# Reshaping a minibinder against a bacterial STAS domain protein

The starting design was a 74-residue minibinder that laid two helices against its target, a bacterial STAS domain-containing protein. All structures and binding effects described here were computed rather than measured.

Target sequence: MDPEEILQITSTSDDQNPGWIQVNLAGKLSSDAAKWFRSEINRLLISGYREIDLDLSSLQYIDSFGLAELVPAYLGACEKKGTLRIINPRRLIRHILVSAHLDDVIEIGPAQEK

Starting binder sequence: SEILEAIAAALEQMKKNLKRLKELIEELKAKKELSGEEKRLLPGYEFGYNAGQEQYKITQELYKEQKKKEAENA

The predicted pose of the binder on its target:
């Protein structure tokens, strides 16, 4: 199965903030899509983005491999003297991230309301 | 029951993921030197493995509770 069918990644930049990008994830950040997620984040970092807002508002599922990919994405942005933060997670996704103590490392915004 | 079968299927997938993550962690730890990317991946794999182990334990308890509930209602 094509990983783009499992996880849709879209991004929005801002000419007024050239190092910043918002990256939307929709679908499932799972073992089948983890490498594609990694390669897309690396592409953005190589292109010069260093401040990444990872928007999880449309993410429905994350497994242990998906969780494993969030840390290197954050570290990659930090190596470029920027950061990565998580915004708009759905309630269940936020609970999973916080239960795994990811908020000790990565800024995680409030859960979106229904 | 469909509920027990669904939980069991989730447990099997979690176990496969944990086994693969453990193998990746061990492969990286066995290397003399890690590349820059590998240095970032290792803490990620360890994080995912630890989080996955916790979820697996919680899901195992869910399975036990559901099995007990269904036996009591049989």
């Amino acid at each position: 199965m094509d990983p783009e069918e499992i996880l849709q990644i879209t991004s929005t930049s801002d000419d007024q903030n050239p190092g910043w990008i918002q990256v939307n994830l929709a679908g499932k950040l799972s073992s089948d899509a983890a490498k594609w997620f990694r390669s897309e984040i690396n592409r953005l970092l190589i292109s010069g983005y260093r401040e990444i807002d990872l928007d999880l508002s449309s993410l429905q599922y994350i497994d242990s491999f998906g969780l494993a990919e969030l840390v290197p994405a954050y570290l990659g942005a930090c190596e470029k003297k920027g950061t990565l933060r998580i915004i708009n997670p759905r309630r269940l996704i936020r609970h999973i991230l916080v239960s795994a103590h990811l908020d000790d490392v990565i800024e995680i915004g409030p859960a979106q309301e229904k | 029951s469909e509920i027990l079968e669904a939980i069991a299927a989730a447990l099997e997938q979690m176990k496969k993921n944990l086994k693969r993550l453990k193998e990746l962690i061990e492969e990286l730890k066995a290397k003399k030197e890690l590349s820059g990317e590998e240095k970032r991946l290792l803490p990620g794999y360890e994080f995912g493995y630890n989080a996955g182990q916790e979820q697996y334990k919680i899901t195992q308890e869910l399975y036990k509770e559901q099995k007990k509930k269904e036996a009591e209602n049989a």

On the binder's first helix, Asn17, Arg20, Leu21 and Leu24 gathered around target Phe65, and Asn17 hydrogen-bonded to target Asp63. On the second, Phe47 sat in a hydrophobic patch formed by target Leu67, Val71, Ala100 and Leu102, while binder Arg40 and Leu41 covered target Pro72. Salt bridges joined binder Glu37 to target Arg38 and binder Arg40 to target Glu79. This design served as the first lead.

## Asn17Trp, Leu21His and Gly44Trp

In the binder, Asn17 contacted target Asp63 and Phe65, Leu21 lay against target Ser64 and Phe65, and Gly44 grazed target Ala68, Val71 and Pro72. Introducing the three swaps sharply decreased predicted affinity. The mutant could not be placed reliably on the target. Two bulky tryptophans may have crowded the interface, but no single swap could be blamed.

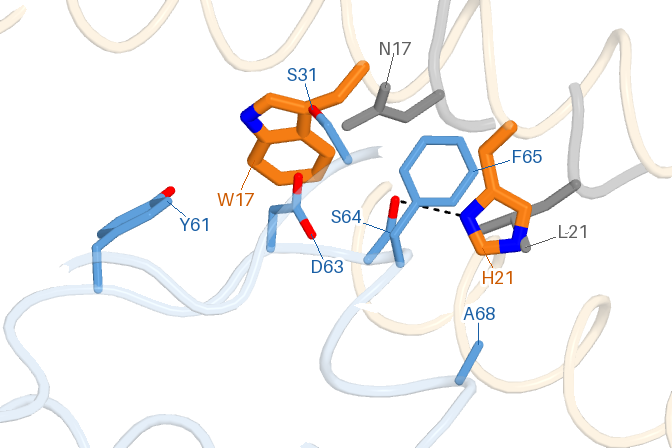
Asn17Trp and Leu21His near target Asp63, Ser64 and Phe65, with old side chains in gray, new ones in orange and target residues in blue. Throughout, dashed lines are the polar contacts of just the one model drawn; some don't hold up in repeat predictions, and the text doesn't count them.

## Arg40Met

Binder Arg40 rested on target Pro72 and Leu75 and paired with Glu79. Adding Arg40Met was predicted to make binding much weaker. Methionine still touched all three residues, and target Gly76 too, but could not form the salt bridge. The charge pair probably mattered in this lead, and nonpolar contact did not replace it.

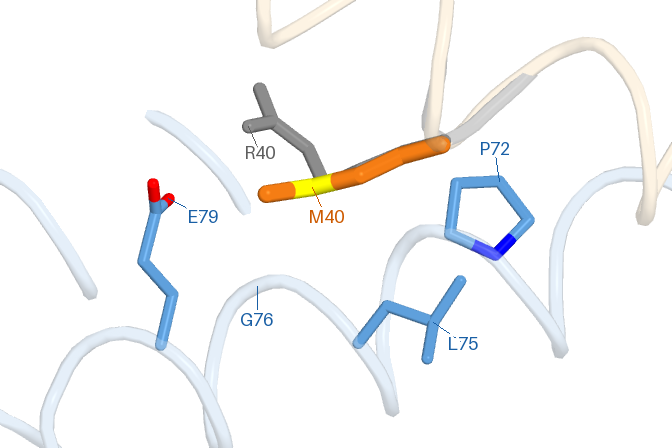
Arg40Met beside target Pro72, Leu75, Gly76 and Glu79.

## Leu18Ala

Leu18, on the binder's first helix, made no lasting contact with the target. Once Leu18Ala was introduced, the modelled interaction strengthened, and the mutant became the current lead. Alanine made no lasting contact either, so the contacts did not explain the gain. A smaller, helix-favoring residue may have changed how the binder's own helices settled together.

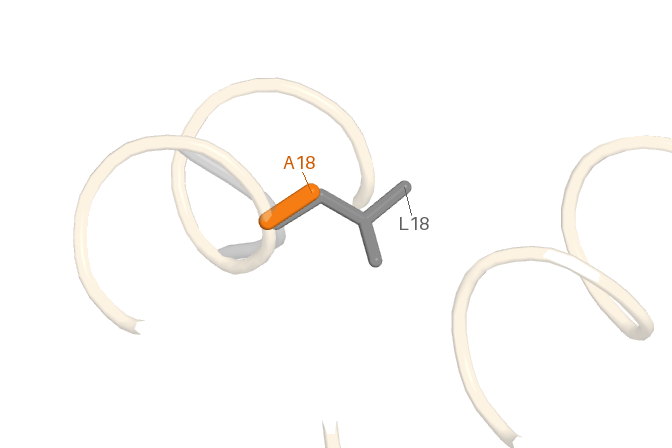
Leu18Ala, with no target residue near enough to be shown.

## Ala51Glu

Ala51, on the binder's second helix, lightly touched target Leu67 and Ala100. Against the current lead, the predicted binding of Ala51Glu was judged far worse. Glutamate pressed against target Ala100, which probably put a charge in nonpolar surroundings, where shedding its water would be costly.

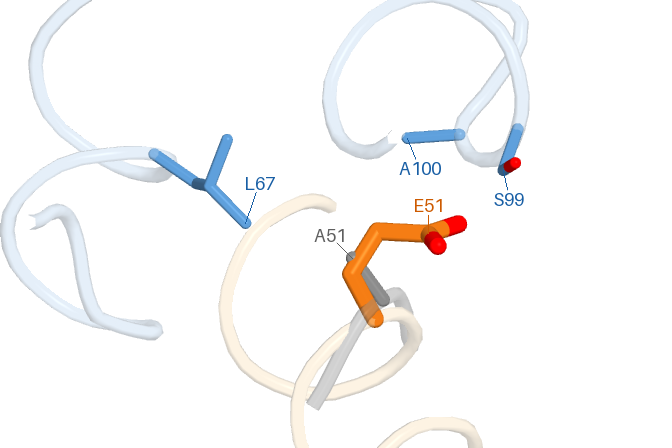
Ala51Glu near target Leu67, Ser99 and Ala100.

## Phe47Tyr

Binder Phe47 nestled among target Leu67, Val71, Ala100 and Leu102. Introducing Phe47Tyr decreased predicted affinity. Tyrosine hydrogen-bonded to the backbone of target Ala100 and Leu102 and kept most of the packing, but lost Leu67. The new bonds apparently did not repay the cost of accommodating a hydroxyl in this hydrophobic patch.

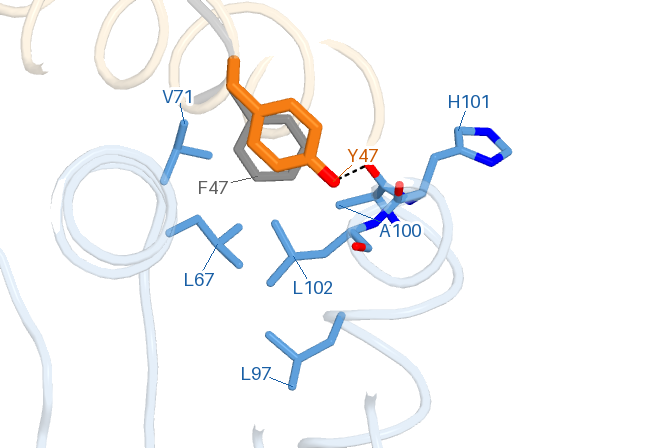
Phe47Tyr among target Leu67, Val71, Ala100 and Leu102.

## Glu37Asn, Leu41Phe and Gln55Arg

In the current lead, binder Glu37 only brushed target Arg38 and Asn42, binder Leu41 lay on target Arg38 and Pro72, and binder Gln55 had no consistent partner. Adding these swaps was expected to make binding much weaker. No dependable bound arrangement emerged. Phenylalanine might have been too large for the leucine's place, although its effect could not be separated from the others.

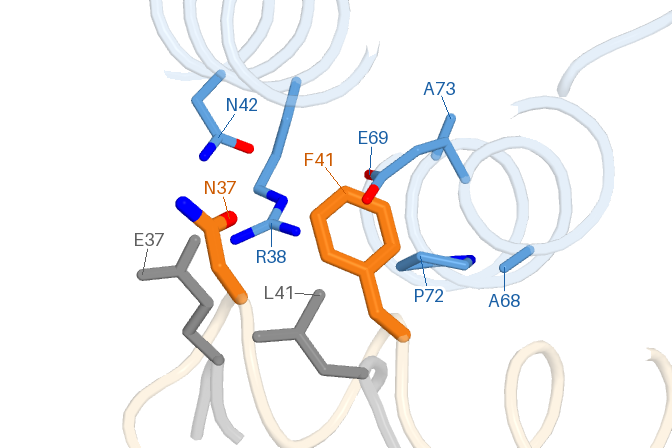
Leu41Phe and Glu37Asn, overlaid on the earlier design's pose, near target Arg38, Asn42 and Pro72.

## Arg40Lys, Leu41Lys and Gly44Met

All three binder positions bordered target Pro72, with Arg40 also bridging to target Glu79 and Leu41 leaning on target Arg38. Once the swaps were introduced, the modelled interaction weakened greatly, and the binder's position became uncertain. Lysine at 41 could have repelled target Arg38, and methionine may have lacked room where glycine had been, but neither was tested alone.

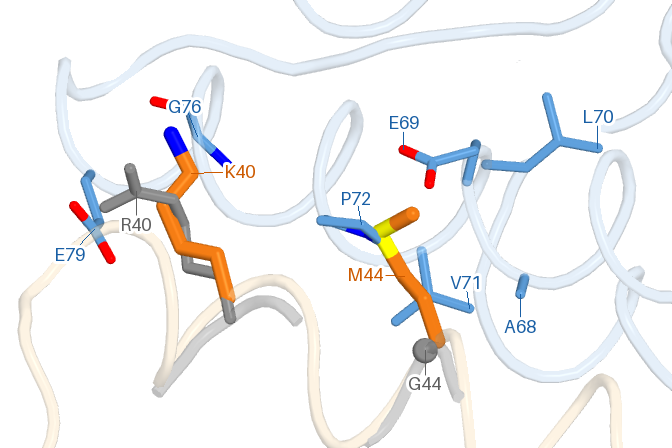
Arg40Lys and Gly44Met, overlaid on the earlier design's pose, near target Ala68, Val71, Pro72 and Glu79.

## Gln55Leu

Gln55, on the binder's second helix, had no stable contact with the target. The Gln55Leu mutant was judged better in predicted binding and became the current lead, retaining Leu18Ala.

Leucine packed against target Ile96. Elsewhere, binder Ala51 settled onto target Leu67 and binder Glu54 onto target Ser99, while binder Tyr45 lost a hydrogen bond to target Arg38. Exchanging a polar amide for a hydrocarbon side chain probably extended the hydrophobic face that ran from Phe47 through Ala51, one helical turn at a time.

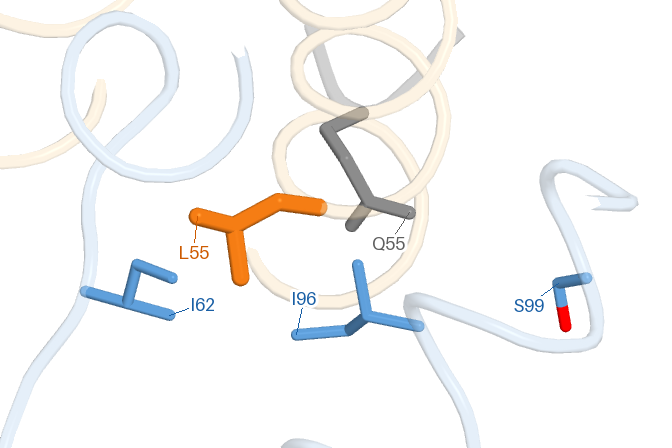
Gln55Leu near target Ile62, Ile96 and Ser99.

## Leu55Val

The binder's new Leu55 rested on target Ile96. Introducing Leu55Val greatly decreased predicted affinity and left no trustworthy model of the complex. Valine is shorter, branches closer to the backbone and is less suited to helices. Reach and shape therefore seemed to matter along with hydrophobicity, though one lost contact hardly explained so large a drop.

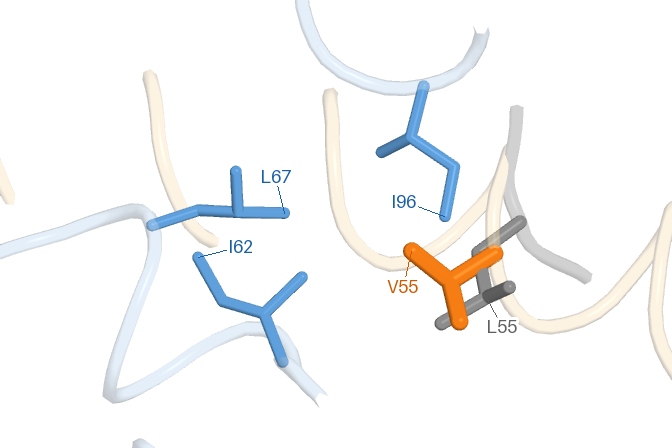
Leu55Val near target Ile62, Leu67 and Ile96.

## Glu2Pro, Ala10Asp and Asn50Pro

Glu2 and Ala10 on the binder's first helix, and Asn50 on its second, all lacked persistent target contacts. Adding the three swaps was predicted to make binding tighter, and all were carried into the current lead.

Neither proline engaged the target, but Asp10 lay against Tyr61 in a target loop. Binder Gln13 and Met14 joined it there, with Met14 also making a backbone hydrogen bond to that tyrosine. Meanwhile, binder Leu24 eased away from target Phe65, and binder Arg40 from target Pro72 and Leu75. The binder appeared to have shifted toward the loop. Proline usually disturbs a helix, so Pro50 might have encouraged the shift, but the credit belonged to the three swaps together.

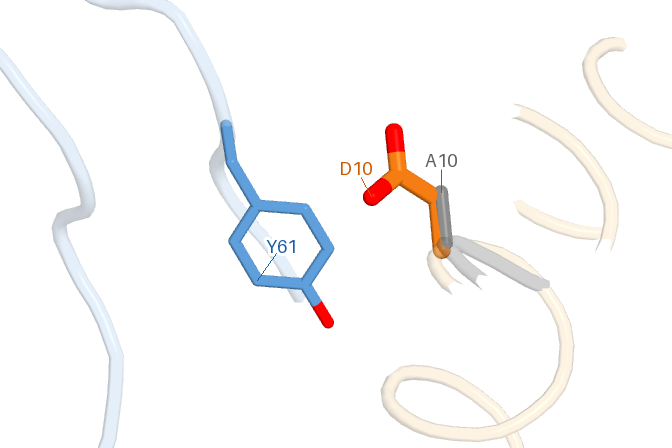
Ala10Asp beside target Tyr61, with the old binder overlaid on the new pose.

## Leu24His

Binder Leu24 now only skimmed target Phe65. The predicted binding of Leu24His was judged about equivalent to that of the current lead, which was kept. Histidine found no regular partner, suggesting that this position had become peripheral.

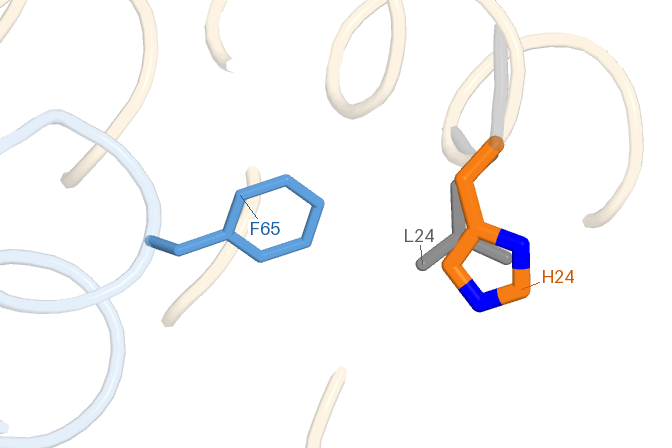
Leu24His near target Phe65.

## Asp10Glu

Binder Asp10 lay against target Tyr61. Introducing Asp10Glu left predicted affinity essentially unchanged, and aspartate stayed. Glutamate made the same contact, so the site seemed to accept either length of acidic side chain.

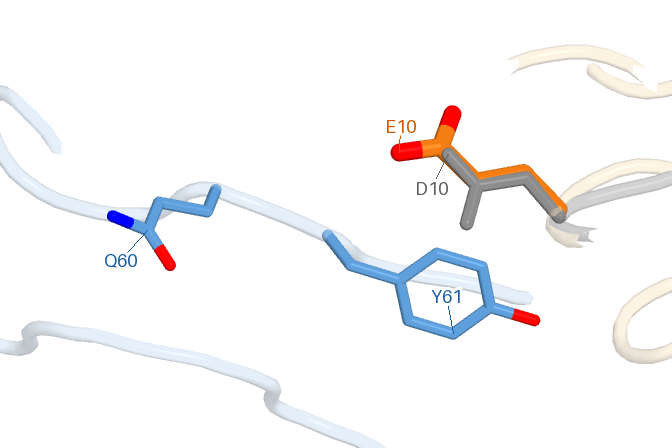
Asp10Glu beside target Gln60 and Tyr61.

## Asp10Ala, Leu55Gln and Ile58Met

Binder Asp10 touched target Tyr61, binder Leu55 now sat among target Ile62, Leu92, Ile93 and Ile96, and binder Ile58 met target Leu92. Adding these swaps was expected to make binding far weaker. No clear docking position remained. Returning a polar glutamine to the hydrophobic cluster was a plausible cause, given the earlier gain from Gln55Leu, but the other swaps may have contributed.

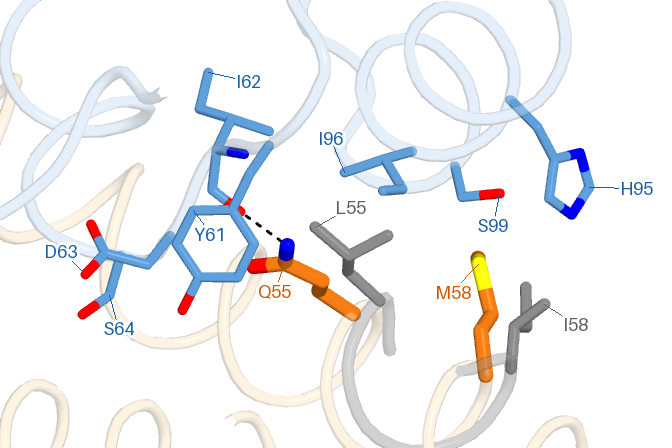
Leu55Gln and Ile58Met near target Ile62, His95 and Ile96.

## Arg40Phe

In the current lead, binder Arg40 made only glancing contact with target Pro72 and Glu79. Once Arg40Phe was introduced, the modelled interaction persisted at about the same strength, and the swap was not kept. The ring lay on target Pro72 and Leu75. Unlike the earlier Arg40Met, this swap removed no established salt bridge, which probably explained why the charge could now be spared.

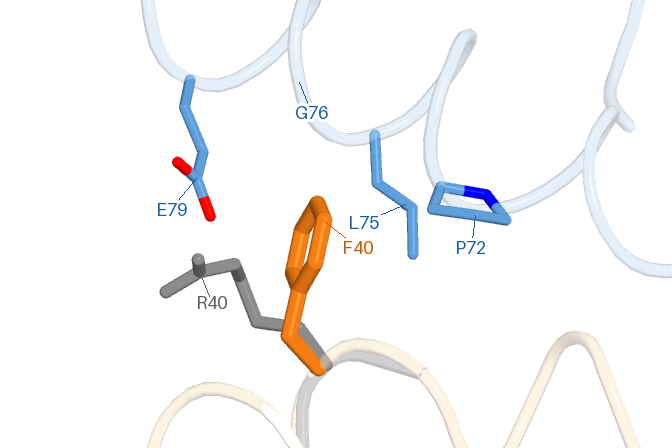
Arg40Phe beside target Pro72, Leu75 and Glu79.

## Glu37Tyr, Arg40Ile and Gly48Ser

Binder Glu37 formed a salt bridge with target Arg38, binder Arg40 brushed target Pro72 and Glu79, and binder Gly48 grazed target Ser64, Leu67 and Ala68. This mutant's predicted binding was judged far worse than the current lead's. Its placement was too uncertain to reveal contacts. Losing the salt bridge may have hurt, and even serine might have crowded the target helix opposite position 48.

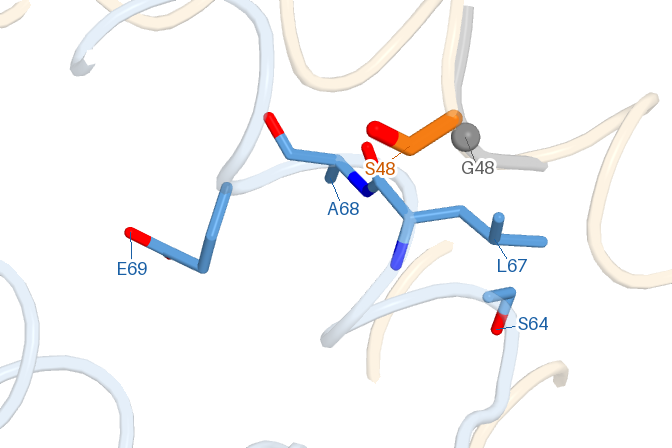
Gly48Ser, overlaid on the earlier design's pose, near target Ser64, Leu67 and Ala68.

## Glu37Tyr

This mutant changed only binder Glu37, the salt-bridge partner of target Arg38. Introducing Glu37Tyr decreased predicted affinity. Tyrosine hydrogen-bonded to Arg38, probably a poorer match than an opposite charge. Binder Leu24 regained target Phe65 and binder Arg40 bridged to target Glu79, without making up the loss. The milder drop suggested that Arg40Ile, Gly48Ser or both had added to the triple mutant's decline.

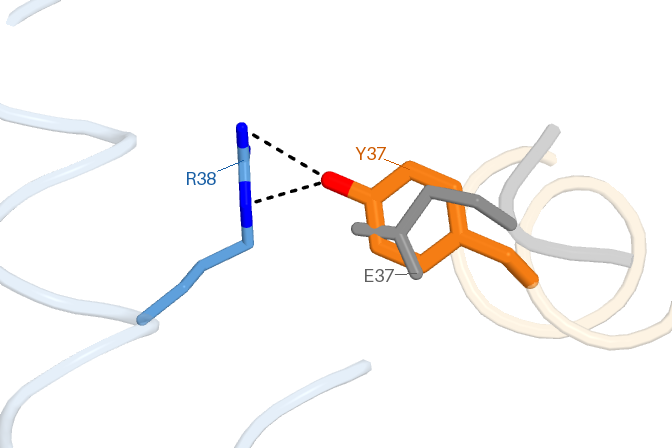
Glu37Tyr beside target Arg38.

## The design with Glu2Pro, Ala10Asp, Leu18Ala, Asn50Pro and Gln55Leu

The best design carried these five swaps. Its predicted binding was far better than that of the starting design, and its interface was modelled with confidence.

Final binder sequence: SPILEAIAADLEQMKKNAKRLKELIEELKAKKELSGEEKRLLPGYEFGYPAGQELYKITQELYKEQKKKEAENA

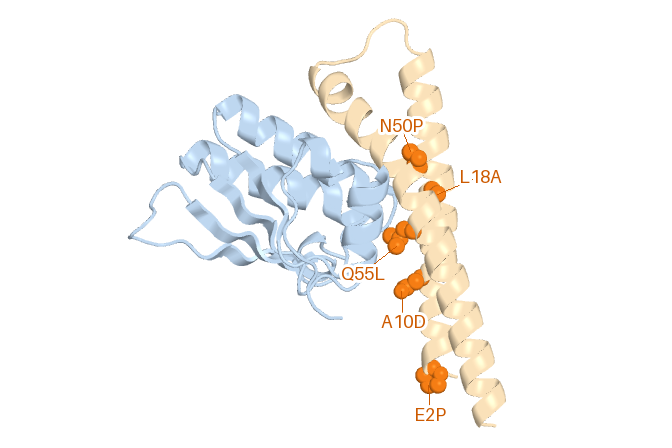
The final complex, with the target in pale blue, the binder in pale orange and side chains that differ from the start as orange spheres.

The predictions favored a hydrophobic stripe along the binder's second helix. Phenylalanine suited position 47 better than tyrosine, facing target Leu67, Val71, Leu97, Ala100 and Leu102. Leucine suited position 55 better than glutamine or valine, facing target Ile62, Leu92, Ile93 and Ile96, with binder Glu54 and Ile58 packing alongside. Toward the helix's other end, the favored designs kept an acidic Glu37 for target Arg38 and an aliphatic Leu41 against target Pro72.

On the binder's first helix, Asp10 or Glu10 met target Tyr61, along with binder Gln13 and Met14. Binder Asn17, Arg20 and Leu21 surrounded target Phe65, the first two also supplying hydrogen bonds, although none of the three was varied alone. Binder positions 24 and 40 tolerated the single swaps tried once their contacts had loosened.

The predictions argued against glutamate at binder position 51, a hydroxyl on the ring at 47, a short or polar residue at 55, and the removal of an engaged salt bridge. More tentatively, since the evidence came only from combined swaps, they favored keeping glycine at binder positions 44 and 48, where the target helix passed close by.